# Side-chain changes at a nanobody interface with aldose epimerase

The nanobody covered a surface of bacterial aldose epimerase built from β-strands and their adjoining loops. Glutamates, aspartates and arginines lay across it, interspersed with nonpolar patches of proline, leucine and tryptophan.

Target sequence: MSRVTITIASDRVSADVAVDDGGRLAQLTVDGVELLVDDASAPPTGWGAYPMVPWAGRIRHGRFSFDGVEYRLPINFDHHAIHGVGFVLPWDVDDGSGDHLDLRLDLPSDERWPFGGVATQRFRVDDLGLTTELTVLAGDRAFPVSFGWHPWFRKPERLDFRPTAMYRRHDGVAADDLVPPPPPPWDDCFVNHEPVGLRIDGVELELTSSCDHWVVYDERTYATCVEPQTGPPDAFNIAVRRLEPGASMSAWYRIAVEPPA

Starting nanobody: EVQLVESGGGVVQPGGSLRLSCAASGFTLSLFFMYWYRQAAGIERELIASITRRGRTKYVDSVKGRFTISRDNSENTMYLQMNSLRAEDTGLYYCARISGSPAVNDEELLYWGQGTLVTVSS

The predicted pose of the binder on its target:
Amino acid sequence: MSRVTITIASDRVSADVAVDDGGRLAQLTVDGVELLVDDASAPPTGWGAYPMVPWAGRIRHGRFSFDGVEYRLPINFDHHAIHGVGFVLPWDVDDGSGDHLDLRLDLPSDERWPFGGVATQRFRVDDLGLTTELTVLAGDRAFPVSFGWHPWFRKPERLDFRPTAMYRRHDGVAADDLVPPPPPPWDDCFVNHEPVGLRIDGVELELTSSCDHWVVYDERTYATCVEPQTGPPDAFNIAVRRLEPGASMSAWYRIAVEPPA
Amino acid sequence: EVQLVESGGGVVQPGGSLRLSCAASGFTLSLFFMYWYRQAAGIERELIASITRRGRTKYVDSVKGRFTISRDNSENTMYLQMNSLRAEDTGLYYCARISGSPAVNDEELLYWGQGTLVTVSS
Repeated sequence: MSRVTITIASDRVSADVAVDDGGRLAQLTVDGVELLVDDASAPPTGWGAYPMVPWAGRIRHGRFSFDGVEYRLPINFDHHAIHGVGFVLPWDVDDGSGDHLDLRLDLPSDERWPFGGVATQRFRVDDLGLTTELTVLAGDRAFPVSFGWHPWFRKPERLDFRPTAMYRRHDGVAADDLVPPPPPPWDDCFVNHEPVGLRIDGVELELTSSCDHWVVYDERTYATCVEPQTGPPDAFNIAVRRLEPGASMSAWYRIAVEPPA
Repeated sequence: EVQLVESGGGVVQPGGSLRLSCAASGFTLSLFFMYWYRQAAGIERELIASITRRGRTKYVDSVKGRFTISRDNSENTMYLQMNSLRAEDTGLYYCARISGSPAVNDEELLYWGQGTLVTVSS
């Protein structure tokens, strides 16, 4: 079955956006080099670069309390609720041209996510890379929010990553304390304020974000994920960020490439 | 706060040399891709040279072989050595770093300095 994609491009950089498959990048290509794992036969968690919204990572047993009310999100990964709803839903196109694309998702008001709201994504390419912005807007209800991105980069030749701290992990879920980072391999959330460097098939990348929480998953031989996000996994229980009715929260992620010769 | 300050511009005869400096504050210069741009009168800024985190440099054809980027990580400063200068090299020279922030226009994608003027005249 063919995947529906929209391509935005500059002279050097091409981004294929699979709007019906979670509003994800299916592929990012620089000077003919493909940077992402693009395997539509993989589960929704396992390919491209997808948004994690309106929560990032695992929420322990899908349970959290908010404003004195207990909630249970659907269990979909190892006894937990993972990565929000956005990565498995189709997104609507709000605007676009040859080099940018704006997407919108009305968040559900049901057992998957009881609070409603809206998520938007903006993508823009130029000859220096790709920038994406993810925004969550509350409707008439307050809710907890965290979000980020899950890019499946093809296995880099090099990872330049110098985090200062790591969240201790229990059962795949972040605990409420920070420790010095151990050596890789990782599937862990870090505090990091510096660019992350990658080199993939000779292409040098500089990854930056407005986010200071980064998950790095490098246990796979074919891929490394570098995932900026607004808070740690299980943020609804260990690092709650509240969104008031009518308010919004935004973050950005830049995948920069070295300029042409 | 991110800040870039260019210096070292001046008036020079054709065939002469200048060394430009880009002093950075609010970030560690060696961790970012860094760029040199120039702007001649009445023309849009053009990228002329770049340096990656690991020190790989690239140049546009019009300056290749004559201009060299270097940096001093202990001083958080990038340099542009300009040799064999020509009249067409006259312009404002800027160093830049990508801001990363989503922008309404392309100029908001970069942090810029104030520029330093290079005039090549006989």

All structures and effects on binding came from computational prediction rather than measurement. Numbering is sequential along each chain and follows no antibody scheme. Each trial changed the running best, initially the starting nanobody, and was compared with it.

## Trial 1: F32->R/S101->N

Carrying F32->R/S101->N, the binder was predicted to attach far less firmly. In CDR1, F32 had rested against target P195 and E206, while S101 in CDR3 had only grazed target T131 and W252. The variant could not be placed reliably, and the effects of the two changes could not be separated.

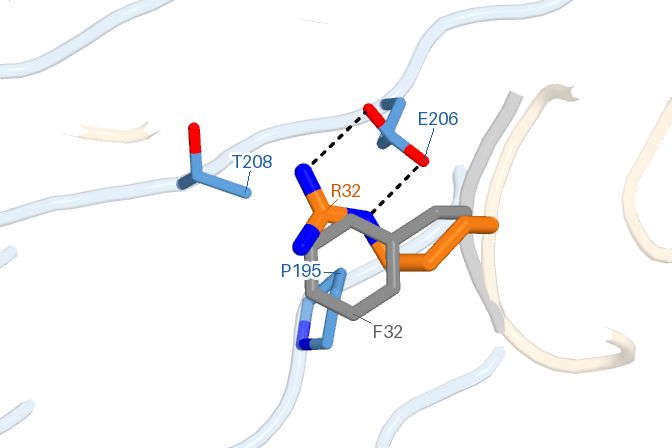
F32->R beside target P195, E206 and T208, with the old side chain gray, the new one orange and target residues blue. Dashes in these pictures mark polar contacts in a single prediction; some don't hold up in repeat predictions, and the text doesn't count them.

## Trial 2: F32->T

In silico, the affinity of F32->T declined steeply relative to the running best. No dependable binding arrangement emerged. Small, branched threonine probably could not replace the broad ring that had lain against target P195 and E206.

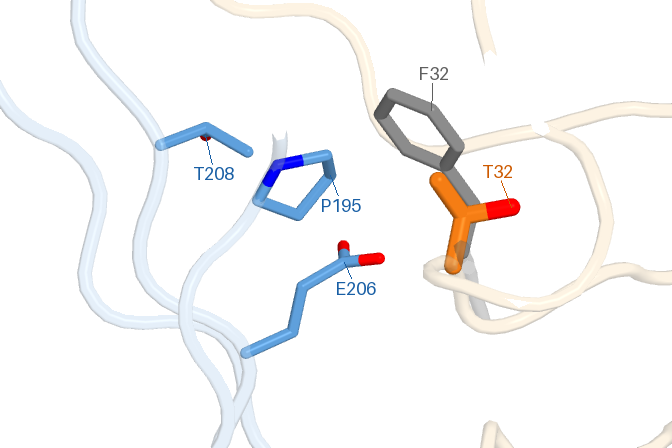
F32->T with target P195, E206 and T208.

## Trial 3: F32->Y

Variant F32->Y showed a predicted gain in affinity and became the running best. Tyrosine met target P195 and E206 as phenylalanine had, consistent with the tendency of aromatic rings to stack on proline. The contacts did not explain why the added hydroxyl helped.

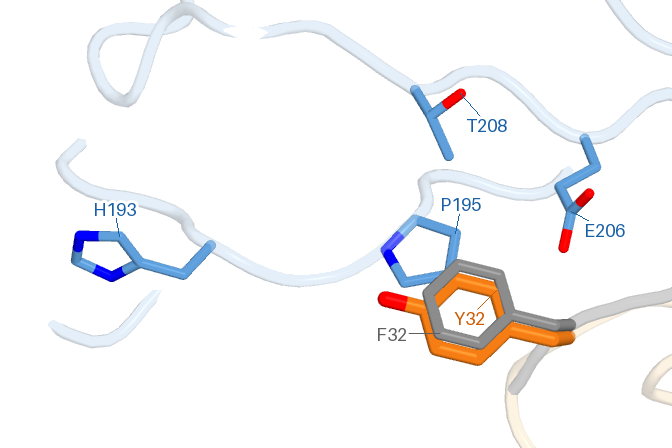
F32->Y with target H193, P195, E206 and T208.

## Trial 4: I98->L

With I98->L, the binder was expected to bind about as strongly, and isoleucine was retained. This CDR3 side chain moved from target R254 to target L128, apparently exchanging one contact for another of similar worth.

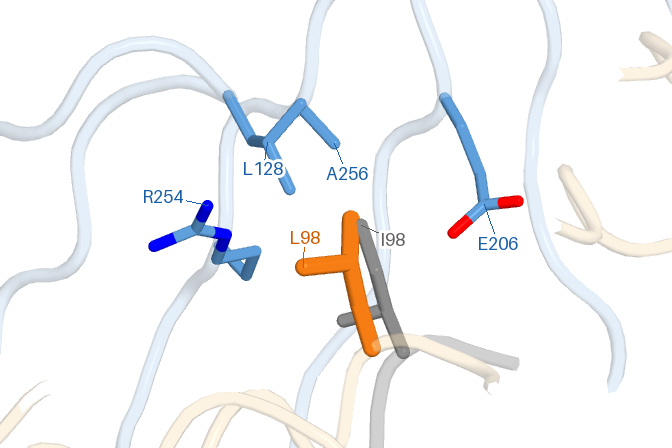
I98->L among target L128, E206, R254 and A256.

## Trial 5: T52->K

The prediction for T52->K was a large loss in affinity. Threonine in CDR2 had lain against target E258; lysine formed a salt bridge with it and touched target E204. Although CDR3 gained contacts, binder F33 lost target V257 and E258, and binder S50 lost target P259. The longer side chain may have disturbed packing worth more than the new charge pair.

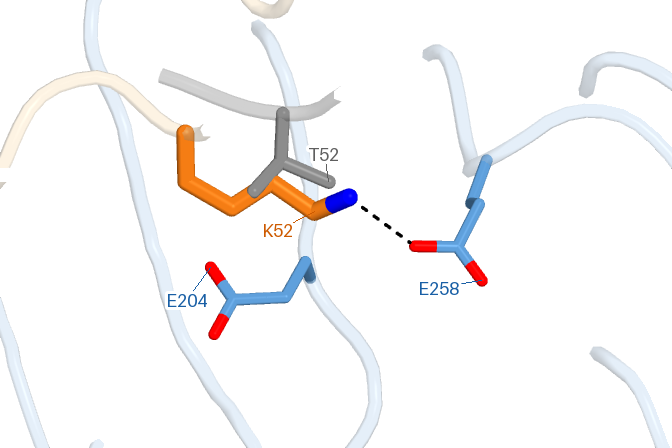
T52->K near target E204 and E258.

## Trial 6: R53->K/V104->T

Carrying R53->K/V104->T, the binder was predicted to attach less firmly. In CDR2, R53 had pressed against target D160 and hydrogen-bonded to the backbone of target P195, which lysine merely brushed. Binder T52 also lost contact with target E258. In CDR3, T104 made a backbone hydrogen bond to target R124, which valine had scarcely reached. Losing arginine's contacts plausibly outweighed that bond, though neither change was tested alone.

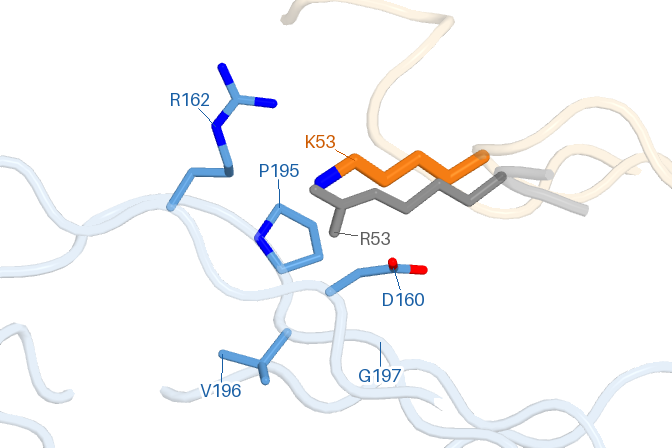
R53->K with target D160, R162 and P195 to G197.

## Trial 7: R54->S/G100->P

In silico, the affinity of R54->S/G100->P improved over the running best, and both changes were carried forward. R54 in CDR2 had formed a salt bridge with target D160 but lay against the like-charged target R158. Serine instead hydrogen-bonded to target R199 and E204, also engaging the latter through a backbone bond. Binder T52 traded its contact with target E258 for a hydrogen bond to E204, and binder V104 gained target R122 and F123.

Position 100 in CDR3 only skimmed target W252 before and after. Relief of charge repulsion, new hydrogen bonds and stiffening of the loop by proline could each have contributed.

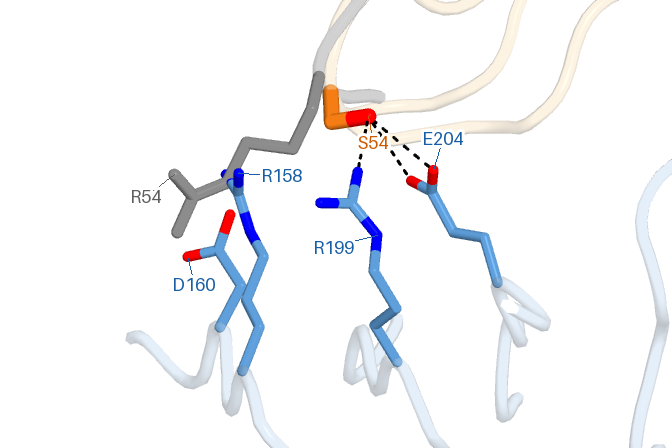
R54->S among target R158, D160, R199 and E204.

## Trial 8: F33->A

Variant F33->A showed a large computed loss in affinity. F33 in CDR1 had spanned two target segments, E204 to E206 and A256 to E258, with a backbone hydrogen bond to E206. The alanine variant had no reliable placement, presumably because a methyl group could not fill the ring's space.

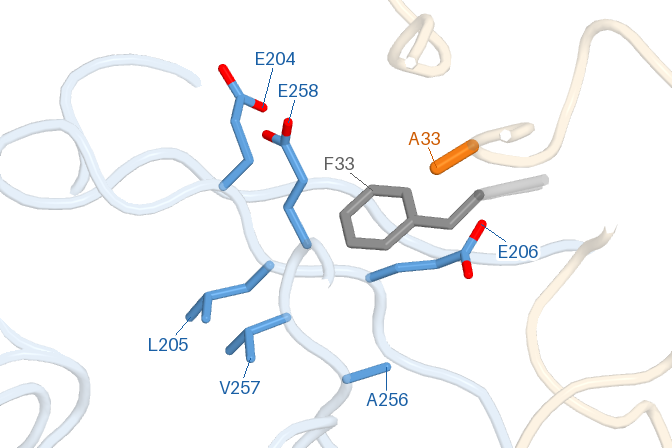
F33->A with target E204 to E206 and A256 to E258.

## Trial 9: F33->N/I98->Q

With F33->N/I98->Q, the binder was expected to bind far less strongly. Neither amide kept a stable contact, whereas F33 had bridged two target segments and I98 had met target R254. The nanobody shifted, its T28 and Y32 hydrogen-bonding to target E194 while its Y35 and L47 left target P259. Polar groups seemed poor substitutes for this hydrophobic pair.

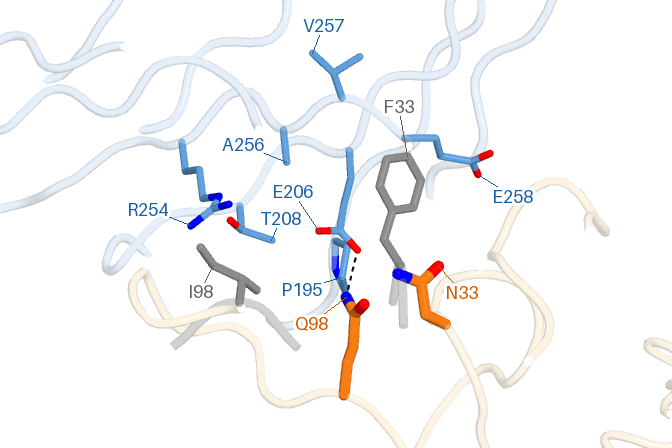
F33->N/I98->Q with target P195, E206, R254 and A256 to E258.

## Trial 10: V104->L/L109->F

The prediction for V104->L/L109->F was a gain in affinity, making this CDR3 variant the running best. L109 had touched only target R124, whereas phenylalanine also reached target D126, T131 and R254. L104 kept valine's contacts with target R122, R124, T131 and T132, gave up F123 and E133, and added a backbone hydrogen bond to R124 as binder D106 lost one. Aromatic rings pack well against arginine, which may have helped, but the gain belonged to the pair.

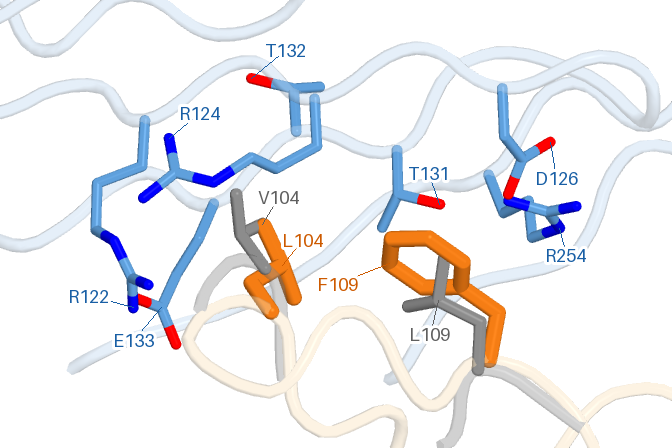
V104->L/L109->F with target R122, R124, D126, T131 and R254.

## Trial 11: S50->I/P102->N

Carrying S50->I/P102->N, the binder was predicted to attach much less firmly. Position 50 in CDR2 still met target P259, and position 102 in CDR3 still met target W252. Despite new contacts elsewhere, binder Y35 and L47 lost target P259, and binder L104 moved its backbone bond from target R124 to R122. Isoleucine may have crowded its neighbours, or removing proline may have loosened CDR3.

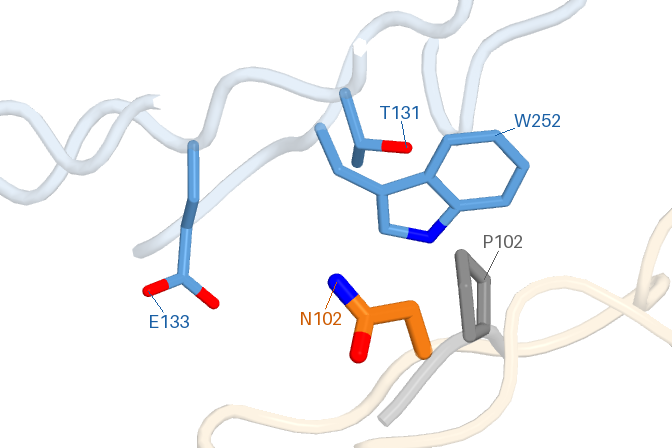
P102->N beside target T131, E133 and W252.

## Trial 12: N105->E

In silico, the affinity of N105->E was on par with the running best, and the change was not kept. A hydrogen bond from this CDR3 position to target R122 became a salt bridge, whose benefit was perhaps offset by the cost of stripping water from the charges.

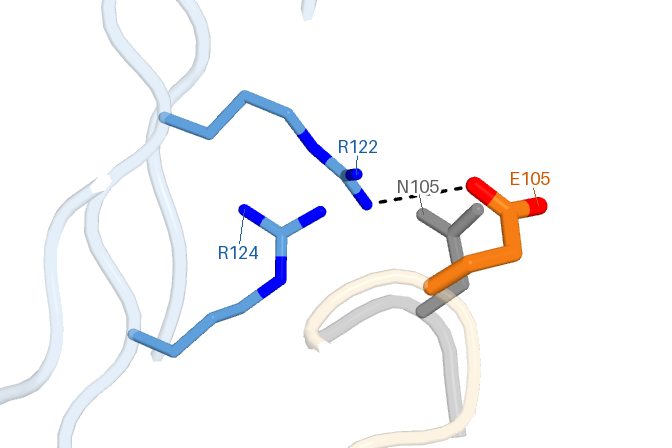
N105->E near target R122 and R124.

## Trial 13: R53->N

Variant R53->N showed a modelled loss in affinity. Asparagine gave up arginine's contacts with target D160 and P195 and only grazed target G197, E204 and L205. Binder S54 also lost its backbone bond to target E204. The shorter side chain probably lacked the necessary reach.

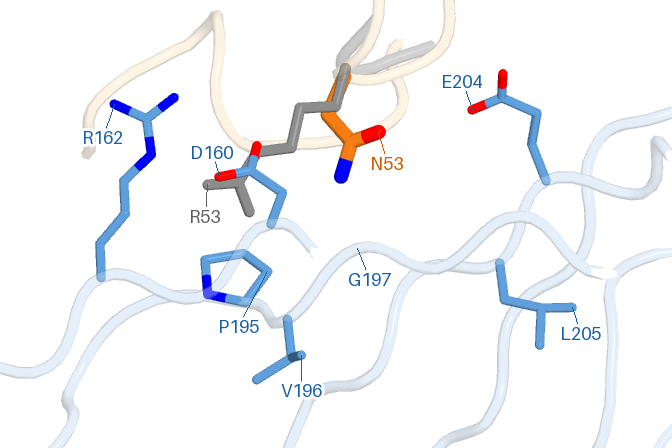
R53->N with target D160, P195, G197, E204 and L205.

## Trial 14: R53->L

With R53->L, the binder was expected to bind far less strongly. Leucine settled against target G197, abandoning target D160 and P195, and binder S54 again lost its backbone bond to target E204. Leucine's side chain cannot donate hydrogen bonds, which may explain the severity of the loss.

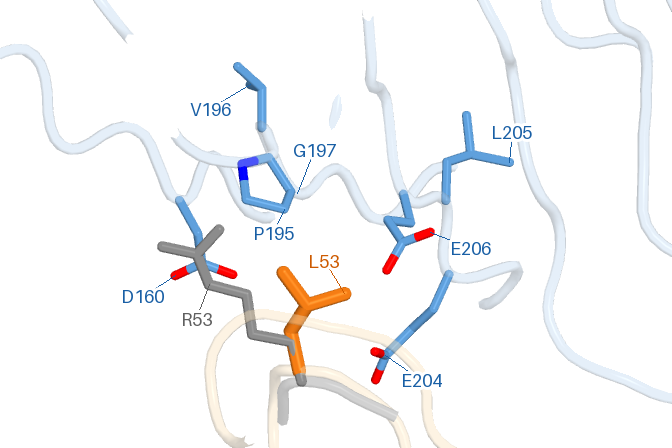
R53->L with target D160, P195 to G197 and E204 to E206.

## The resulting design and the target's preferences

The best design overall came from trial 10. It carried F32->Y/R54->S/G100->P/V104->L/L109->F and was predicted to bind far more strongly than the starting nanobody, through a confidently modelled interface.

Final sequence: EVQLVESGGGVVQPGGSLRLSCAASGFTLSLYFMYWYRQAAGIERELIASITRSGRTKYVDSVKGRFTISRDNSENTMYLQMNSLRAEDTGLYYCARISPSPALNDEEFLYWGQGTLVTVSS

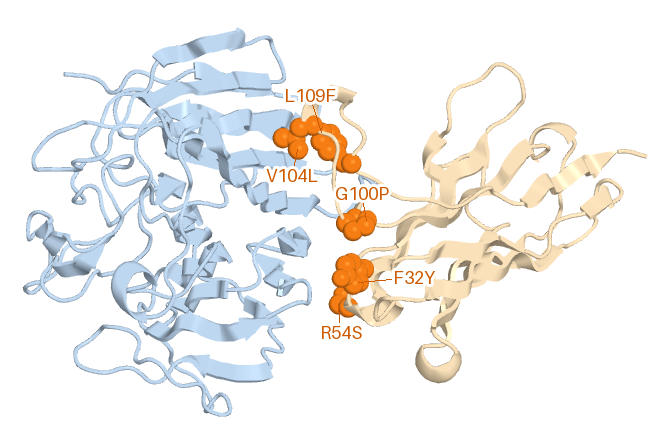
The final complex, with the target pale blue, the binder pale orange and side chains differing from the start as orange spheres.

The predictions favored two aromatic anchors in CDR1: tyrosine at 32 against target P195, and phenylalanine at 33 between the target segments around L205 and V257. In CDR2, they favored arginine at 53, reaching the backbone of target P195, flanked by small polar T52 and S54 bonded to target E204. In CDR3, they favored L104 and F109 over the strands around target R124 and T131. Support for S54 with P100, and for L104 with F109, came only from paired changes.

Leucine at binder position 98 and glutamate at 105 made little predicted difference. The predictions argued against removing either anchoring ring, replacing binder R53, or disturbing the packing of binder Y35, L47 and S50 around target P259. Charged as this surface was, they favored preserving a close fit over adding salt bridges.